# A minibinder on the helical surface of ClpS

The target is the bacterial ATP-dependent Clp protease adapter protein ClpS: MSAMNEQDPRHQEGVAVKERPETRKPPMYQVIMHNDDYTPMEFVVGVLQVVFNKSVPVAHEIMLSVHKGGRGMCGVFPHEVAVAKMNKVHKMARANQFPLRCSVEAT

The starting design is a 94-residue minibinder: SEEQKEEAKELIELFKELAEFMLEQIEAAAEKGEGPLKKGLRQLKFFKRIFILFTKELIKKGASPESIKELKELFPKIKKRFKKLIKEIKEKEQ

Co-folded model of the target and the binder:
Amino acid sequence: MSAMNEQDPRHQEGVAVKERPETRKPPMYQVIMHNDDYTPMEFVVGVLQVVFNKSVPVAHEIMLSVHKGGRGMCGVFPHEVAVAKMNKVHKMARANQFPLRCSVEAT
Amino acid sequence: SEEQKEEAKELIELFKELAEFMLEQIEAAAEKGEGPLKKGLRQLKFFKRIFILFTKELIKKGASPESIKELKELFPKIKKRFKKLIKEIKEKEQ
Repeated sequence: MSAMNEQDPRHQEGVAVKERPETRKPPMYQVIMHNDDYTPMEFVVGVLQVVFNKSVPVAHEIMLSVHKGGRGMCGVFPHEVAVAKMNKVHKMARANQFPLRCSVEAT
Repeated sequence: SEEQKEEAKELIELFKELAEFMLEQIEAAAEKGEGPLKKGLRQLKFFKRIFILFTKELIKKGASPESIKELKELFPKIKKRFKKLIKEIKEKEQ
């Protein structure tokens, strides 16, 4: 009974490190938009619609949050996507000579 | 439906809140002497666009005729407030 089994192999976890748990979804990050005194409100709404796919009322609500509260949450994405969206916002803003800034923060 | 009535109410309140905030920003710019006429003209134009967008949003969401009428009645009243403030700013800059 002893040796009949095919236990071998090195399906060993040591080599494959297969025991490390893997999440099926990536860690998520929020993109935060920050207020400034120079970027027009219309531009902020446009960015929220174009970059973050916000509806008309939601884009206006976020814009108001940015201006009244100093910051607004634009969306939650995997890290690479959040960084890409932040960079797109910065590129659009600087092309129009606005100082608008976003940051990427862990959720 | 009741969801449609609540959504319409929220949109109208957001419209009012946006308008009040824009008027406050023009007044602050005037107090600081930081380009209030330019800001006022830009924000009046933005206010007119918000009216069009929010009217379209109410229609898209199936809002009642009463809700759409409420927004349409608010628009000229608030527009007059923008125009009065801008006129006052123009007179002070001359």

The site on ClpS is mostly helical. Met41, Glu42 and Val45 form one patch, and a neighboring helix presents Val56, Pro57, His60, Glu61, Met63, Leu64, His67 and Lys68. The binder faces them with its helices 1 and 2.

All structures and binding outcomes here come from computational prediction, not from measurement. Each variant is made from the baseline, meaning the best design so far, and is compared with it. Mutations always refer to the binder.

## Helix 2 opposite target His60 and Met41

Is p.Ile50Ser with p.Thr55Arg a gain or a loss for binding, in your view?

Seemingly a gain, as predicted. On binder helix 2, Ile50 rests against target His60, whereas the smaller Ser50 forms a hydrogen bond to it. A hydroxyl plausibly suits the polar imidazole ring better than a hydrocarbon does. Binder position 55 has no lasting target contact before or after, though its share in the result cannot be excluded. Both mutations enter the baseline.

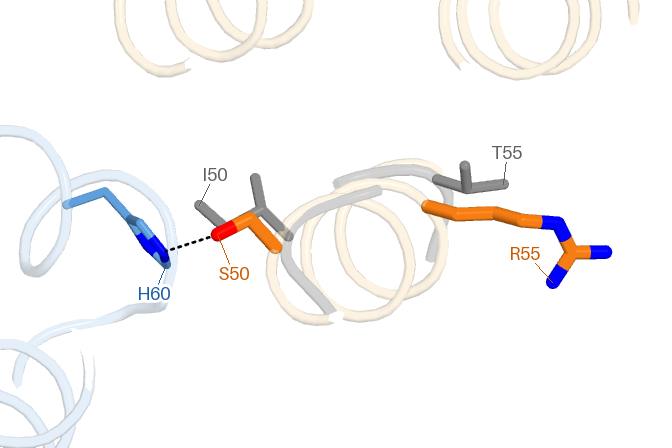
The sites of p.Ile50Ser and p.Thr55Arg, with old side chains in gray, new ones in orange and target His60 in blue. These views use one predicted model apiece and draw its polar contacts as dashes; the text goes by what most predictions agree on, which may be fewer bonds.

Up, down, or flat: where does binding go after p.Phe46Met and p.Leu53Glu?

Far down, by prediction. The binder's Phe46 lies against target Met41, Glu42 and Met63, but Met46 reaches only Glu42. Binder Gln25 and Gln43 also leave target Met41, although binder Met22 now meets it. Further along helix 2, Glu53 keeps the leucine's contact with target Val56, placing a charge beside a nonpolar group. Either the missing ring or that mismatch could be responsible.

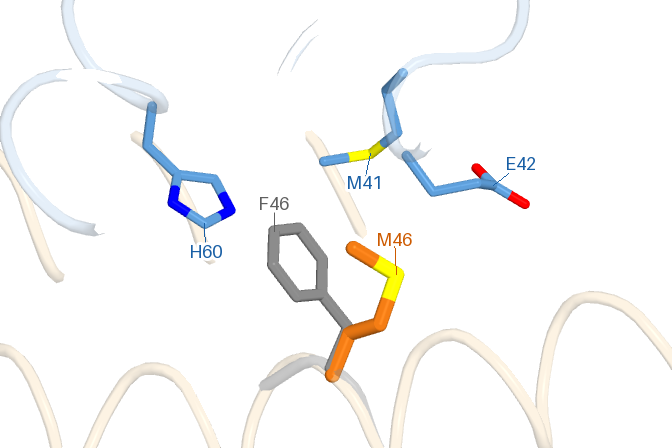
The p.Phe46Met site with target Met41, Glu42 and His60, the old binder laid onto the new pose.

## The middle of the site, from target Met41 to Lys68

True or false: with p.Phe21His and p.Phe46Gln, the binder no longer binds as well as the baseline?

True, it is predicted to bind far less well. In the baseline, Phe21 on helix 1 touches target Met41, Leu64, His67 and Lys68, sharing Met41 with the binder's Phe46. The variant cannot be placed reliably on ClpS, so its contacts are unknown. Polar side chains probably cover this patch poorly.

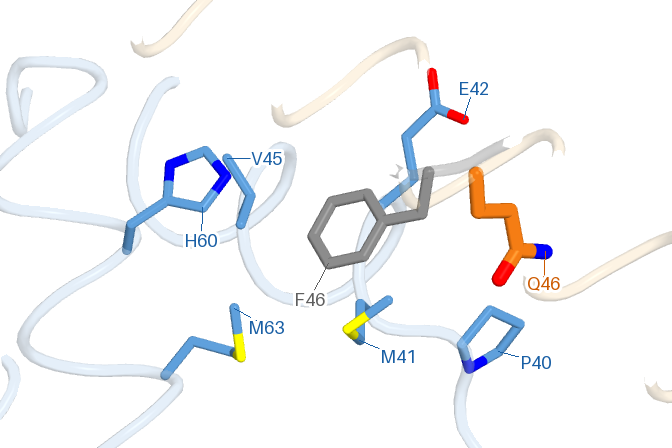
The p.Phe46Gln site with target residues including Met41, Glu42 and Met63.

Do p.Phe21Asp and p.Arg49His render the binder less effective?

Yes, its predicted binding is weaker. Binder Asp21 still touches target Leu64 and Lys68 but no longer reaches Met41 or His67. On helix 2, His49 gives up the salt bridge from Arg49 to target Glu42, and binder Glu17 loses its own to target Lys68. A new hydrogen bond from binder Gln25 to target His67 apparently does not make up the difference.

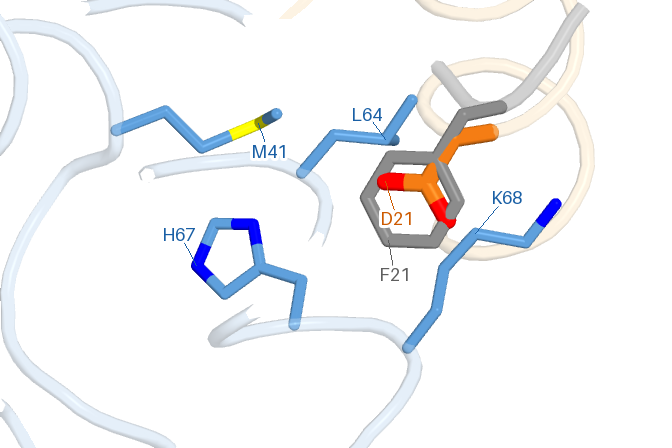
The p.Phe21Asp site with target Met41, Leu64, His67 and Lys68.

Would you call p.Phe21Asp with p.Phe46Lys a gain or a loss?

A large predicted loss. Both of the binder's rings beside target Met41 become charged groups, and no dependable bound arrangement emerges. Charges are costly to remove from water, which may make them poor partners for the target's methionine and leucine side chains.

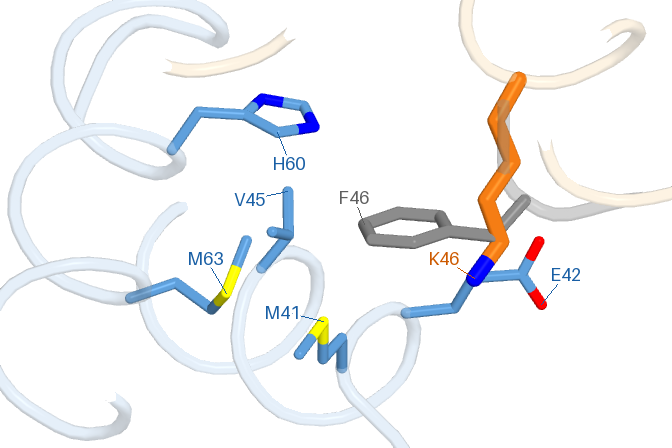
A view of p.Phe46Lys with target Met41, Glu42, Val45, His60 and Met63.

Is binding up, down, or flat after p.Leu11Ile and p.Leu18Gln?

Roughly flat, as computed. On binder helix 1, Ile11 only grazes target Pro57, where Leu11 makes fuller contact. Gln18 preserves the leucine's contacts with target His60 and Leu64 and adds a hydrogen bond to His60. A small loss and a small gain may cancel, or neither may matter much. The baseline stays as it is.

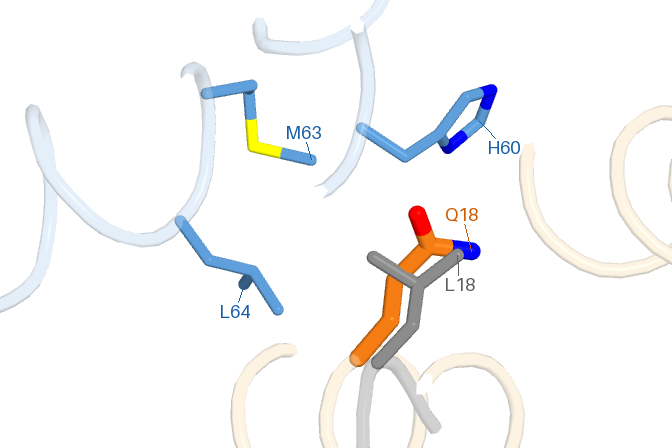
The p.Leu18Gln site with target His60, Met63 and Leu64.

True or false: p.Phe21His with p.Phe46Leu leaves the binder weaker than the baseline?

True, and by a wide predicted margin. The variant has no trustworthy placement from which to read contacts. Binder Leu46 is still hydrophobic, so that property alone seems insufficient, at least alongside His21. The broad faces of the phenylalanines may be what suits the surface around target Met41.

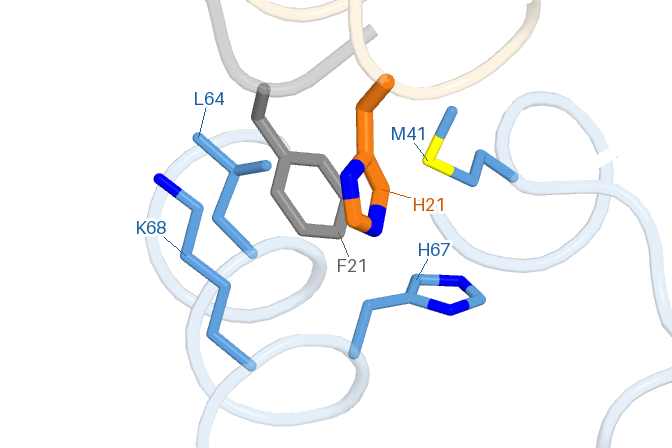
A view of p.Phe21His with target Met41, Leu64, His67 and Lys68.

## Along the target helix from Val56 to Lys68

Do p.Phe54Leu and p.Glu57Ile make the binder less effective?

Yes, much less effective in the prediction. On the baseline's helix 2, Phe54 covers target Val56 and His60, while Glu57 leans on target Pro57. Leucine offers less surface than the ring, and isoleucine replaces a flexible, charged side chain with a stiff, nonpolar one. Either could disturb the fit, but the variant's position on ClpS is too uncertain to tell.

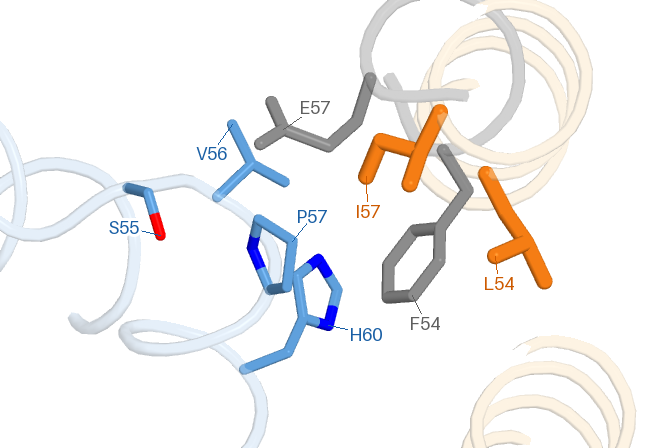
The p.Glu57Ile and p.Phe54Leu sites with target Ser55, Val56, Pro57 and His60.

In your view, do p.Glu17Asp and p.Phe46Met bring a gain or a loss?

A large loss is predicted, with no convincing complex. On the baseline's helix 1, Glu17 lies across target Leu64 and forms a salt bridge with Lys68. Aspartate keeps the charge but is one carbon shorter and may not reach. Methionine at binder position 46 has now fared badly with two different partners, which casts suspicion on the removal of the ring.

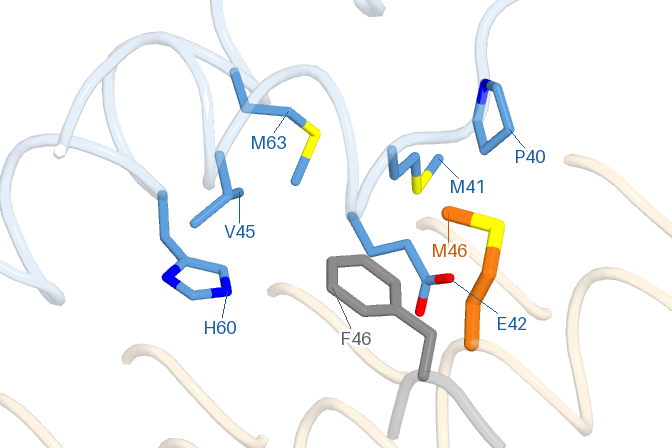
The p.Phe46Met site with target residues including Met41, Glu42 and Met63.

Up, down, or flat: how does binding move with p.Leu11Val and p.Glu57Leu?

Sharply down, as modelled. Both original binder residues touch target Pro57. Leu57 keeps that contact, but the shorter Val11 has no stable hold on the target. Thinner packing around the proline or the lost charge may contribute, though the contacts hardly explain so large a drop.

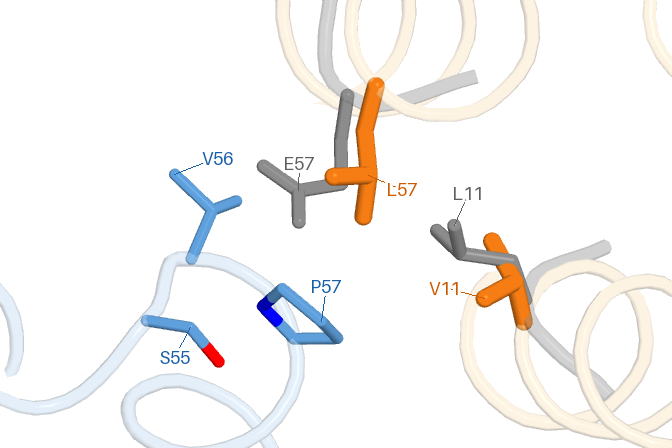
The p.Glu57Leu and p.Leu11Val sites with target Ser55, Val56 and Pro57.

True or false: with p.Glu17His and p.Phe54Gln, binding falls short of the baseline?

True, predicted binding falls far short, and the variant's contacts cannot be established. A mostly neutral histidine is unlikely to replace the salt bridge from binder Glu17 to target Lys68. Glutamine, meanwhile, lacks the ring that binder Phe54 sets against target Val56 and His60.

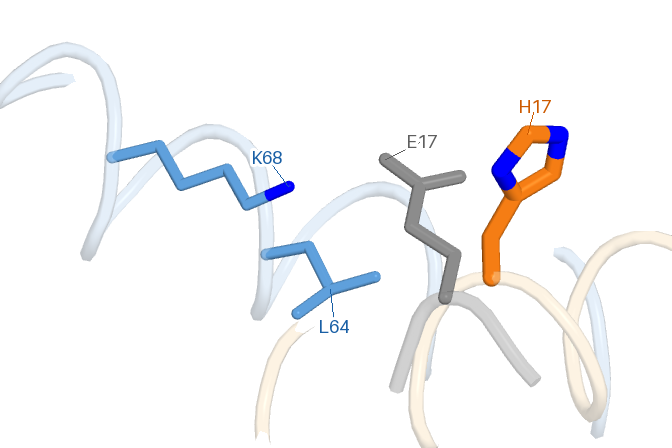
The p.Glu17His site with target Leu64 and Lys68, the variant laid onto the earlier design's pose.

Is the binder less effective with p.Leu11His and p.Phe54Asn?

Yes, it is expected to bind far more weakly. Binder Leu11 and Phe54 approach target Pro57 and Val56, respectively, from different helices. Making both polar plausibly strips these nonpolar neighbors of their cover, although there is no reliable structure of the bound variant to confirm it.

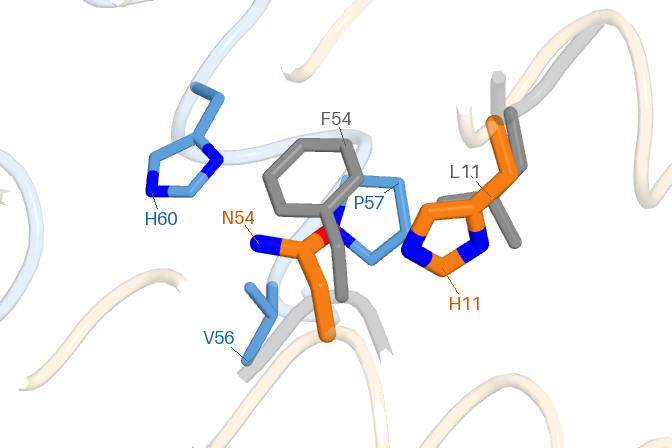
The p.Phe54Asn and p.Leu11His sites with target Val56, Pro57 and His60.

Would you judge p.Leu14Asn with p.Glu57Gly a gain or a loss?

A heavy computed loss, with the binding geometry left unresolved. On the baseline's helix 1, Leu14 sits against target Pro57 and Glu61. Asparagine is more polar, and glycine removes another side chain that meets target Pro57. Both are also poor helix formers, so the binder's own structure may suffer.

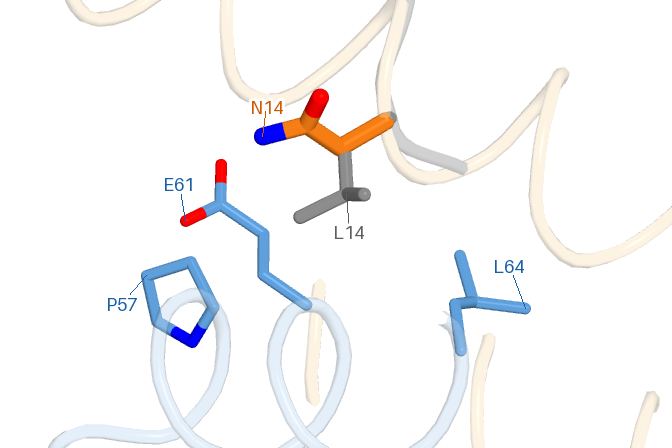
The p.Leu14Asn site with target Pro57, Glu61 and Leu64, the variant laid onto the earlier design's pose.

Does binding go up, go down, or stay flat after p.Glu17Phe and p.Gln25Thr?

Predicted binding goes down. Binder Phe17 retains contact with target Leu64 but cannot form a salt bridge with Lys68. Further along helix 1, Thr25 only brushes target Met41, which the longer Gln25 reaches well. Binder Phe46 picks up target Val45, apparently too little to compensate.

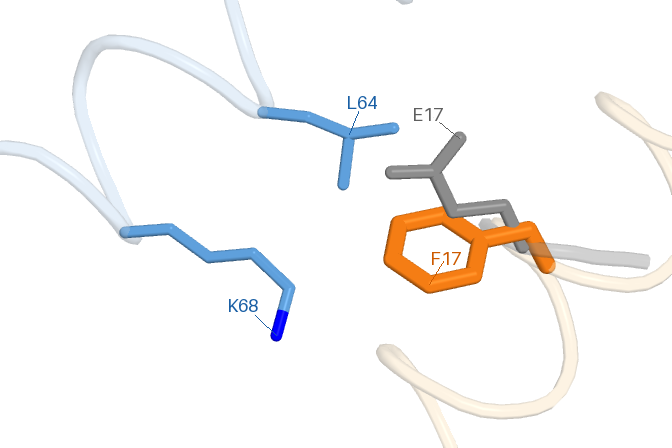
A view of p.Glu17Phe with target Leu64 and Lys68.

True or false: p.Glu17Asn and p.Arg49Tyr leave the binder behind the baseline?

True, far behind in predicted binding. Binder Asn17 lets go of target Leu64 and Lys68, and Tyr49 touches target Glu42 without the arginine's charge pairing. Binder Gln25 also slips off target Met41. The result suggests that complementary charges help, though it does not separate one salt bridge from the other.

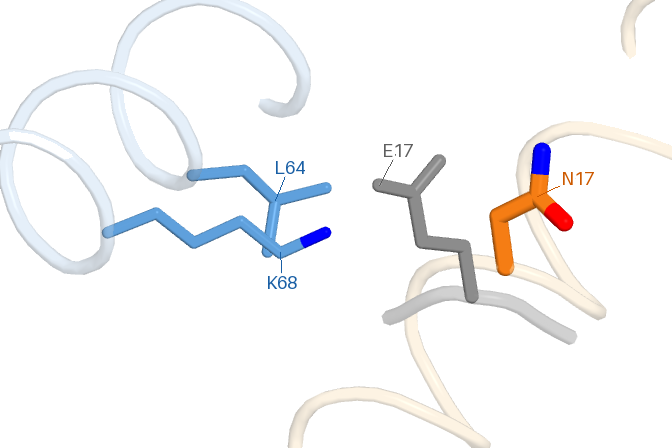
The p.Glu17Asn site with target Leu64 and Lys68.

Do p.Phe21Gln and p.Glu57Met render the binder less effective?

Yes, far less so by prediction, and no credible docked arrangement appears. Glutamine probably cannot reproduce the spread of binder Phe21 across target Met41, Leu64, His67 and Lys68. Yet every variant that replaces binder Glu57 also fares very badly, so the methionine may share the blame.

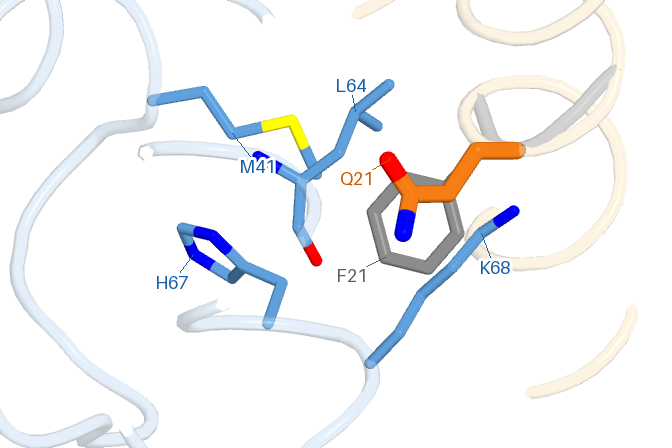
The p.Phe21Gln site with target Met41, Leu64, His67 and Lys68, the variant laid onto the earlier design's pose.

## Around target His60, Leu64 and Met41

Is p.Leu18Val with p.Ile78Leu a gain or a loss, would you say?

A gain, according to the prediction. Binder Val18 keeps the leucine's contacts with target His60 and Leu64, while position 78 on helix 3 has no persistent target contact in either form. Binder Phe46 trades target Met63 for Val45, and binder Phe54 extends to target Pro57. The smaller valine, or repacking around Leu78, may let these rings settle differently. Both mutations join the baseline.

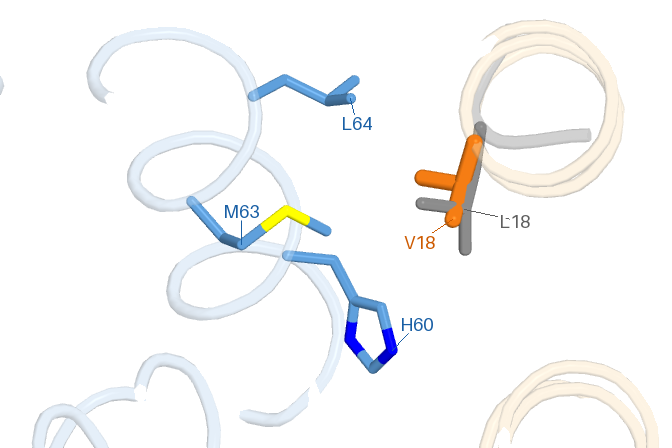
The p.Leu18Val site with target His60, Met63 and Leu64.

Up, down, or flat: what happens to binding after p.Val18Met and p.Phe46Lys?

Steeply down, as computed, with no clear placement on ClpS. The baseline's Phe46 now rests on target Met41, Glu42 and Val45. Lysine could in principle pair with that glutamate, but it is a poor substitute for the ring against the nonpolar residues. The longer Met18 of the binder may also crowd target His60 and Leu64.

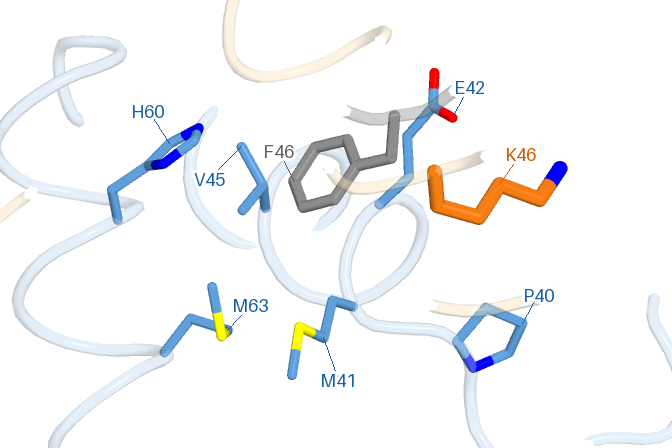
The p.Phe46Lys site with target residues including Met41, Glu42 and Val45.

True or false: with p.Gln43Leu and p.Lys61Arg, the binder no longer binds as well as the baseline?

False, it is predicted to bind better. On helix 2, the baseline's Gln43 only skims target Met41, whereas Leu43 settles against it, a natural hydrophobic pairing. Binder Arg61 makes glancing contact with target Ser55 and Pro57, where Lys61 has no consistent partner, and binder Ser50 now nestles against target His60. The leucine looks the likelier contributor, but neither mutation is tested alone. Both are kept.

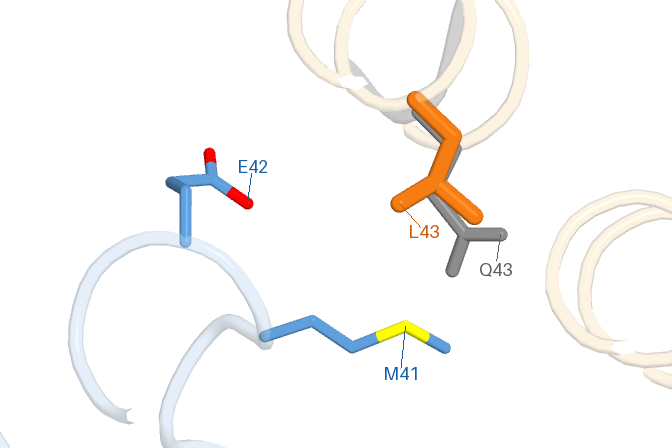
The p.Gln43Leu site with target Met41 and Glu42.

## The whole interface

The best design overall carries p.Leu18Val, p.Gln43Leu, p.Ile50Ser, p.Thr55Arg, p.Lys61Arg and p.Ile78Leu. It is predicted to bind far better than the starting design, and its interface is modelled with confidence.

Its sequence is: SEEQKEEAKELIELFKEVAEFMLEQIEAAAEKGEGPLKKGLRLLKFFKRSFILFRKELIKRGASPESIKELKELFPKLKKRFKKLIKEIKEKEQ

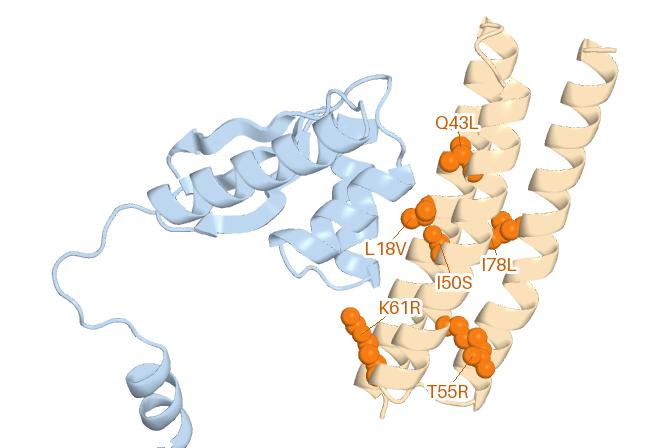
The final complex, with ClpS in pale blue, the binder in pale orange and the side chains that differ from the start as orange spheres.

What does ClpS want from a binder?

Because the mutations come in pairs, preferences at single positions are inferences. The predictions favor an interface carried by binder phenylalanines: Phe21 against target Met41, Leu64, His67 and Lys68, Phe46 against target Met41, Glu42 and Val45, and Phe54 against target Val56, Pro57 and His60.

Around these rings, they favor aliphatic binder residues, with Leu11 and Leu14 at target Pro57 and Leu43 at target Met41. Near target His60, they favor a small hydrogen-bonding serine at binder position 50 and a compact valine at 18, where glutamine also seems tolerated. They favor keeping binder Glu17 opposite target Lys68, binder Glu57 beside target Pro57, and an arginine near target Glu42, whose salt bridge comes from binder Arg42 in the final design.

The predictions weigh against replacing the rings, even with leucine or methionine, against small or polar substitutes around target Pro57, and against giving up the salt bridges.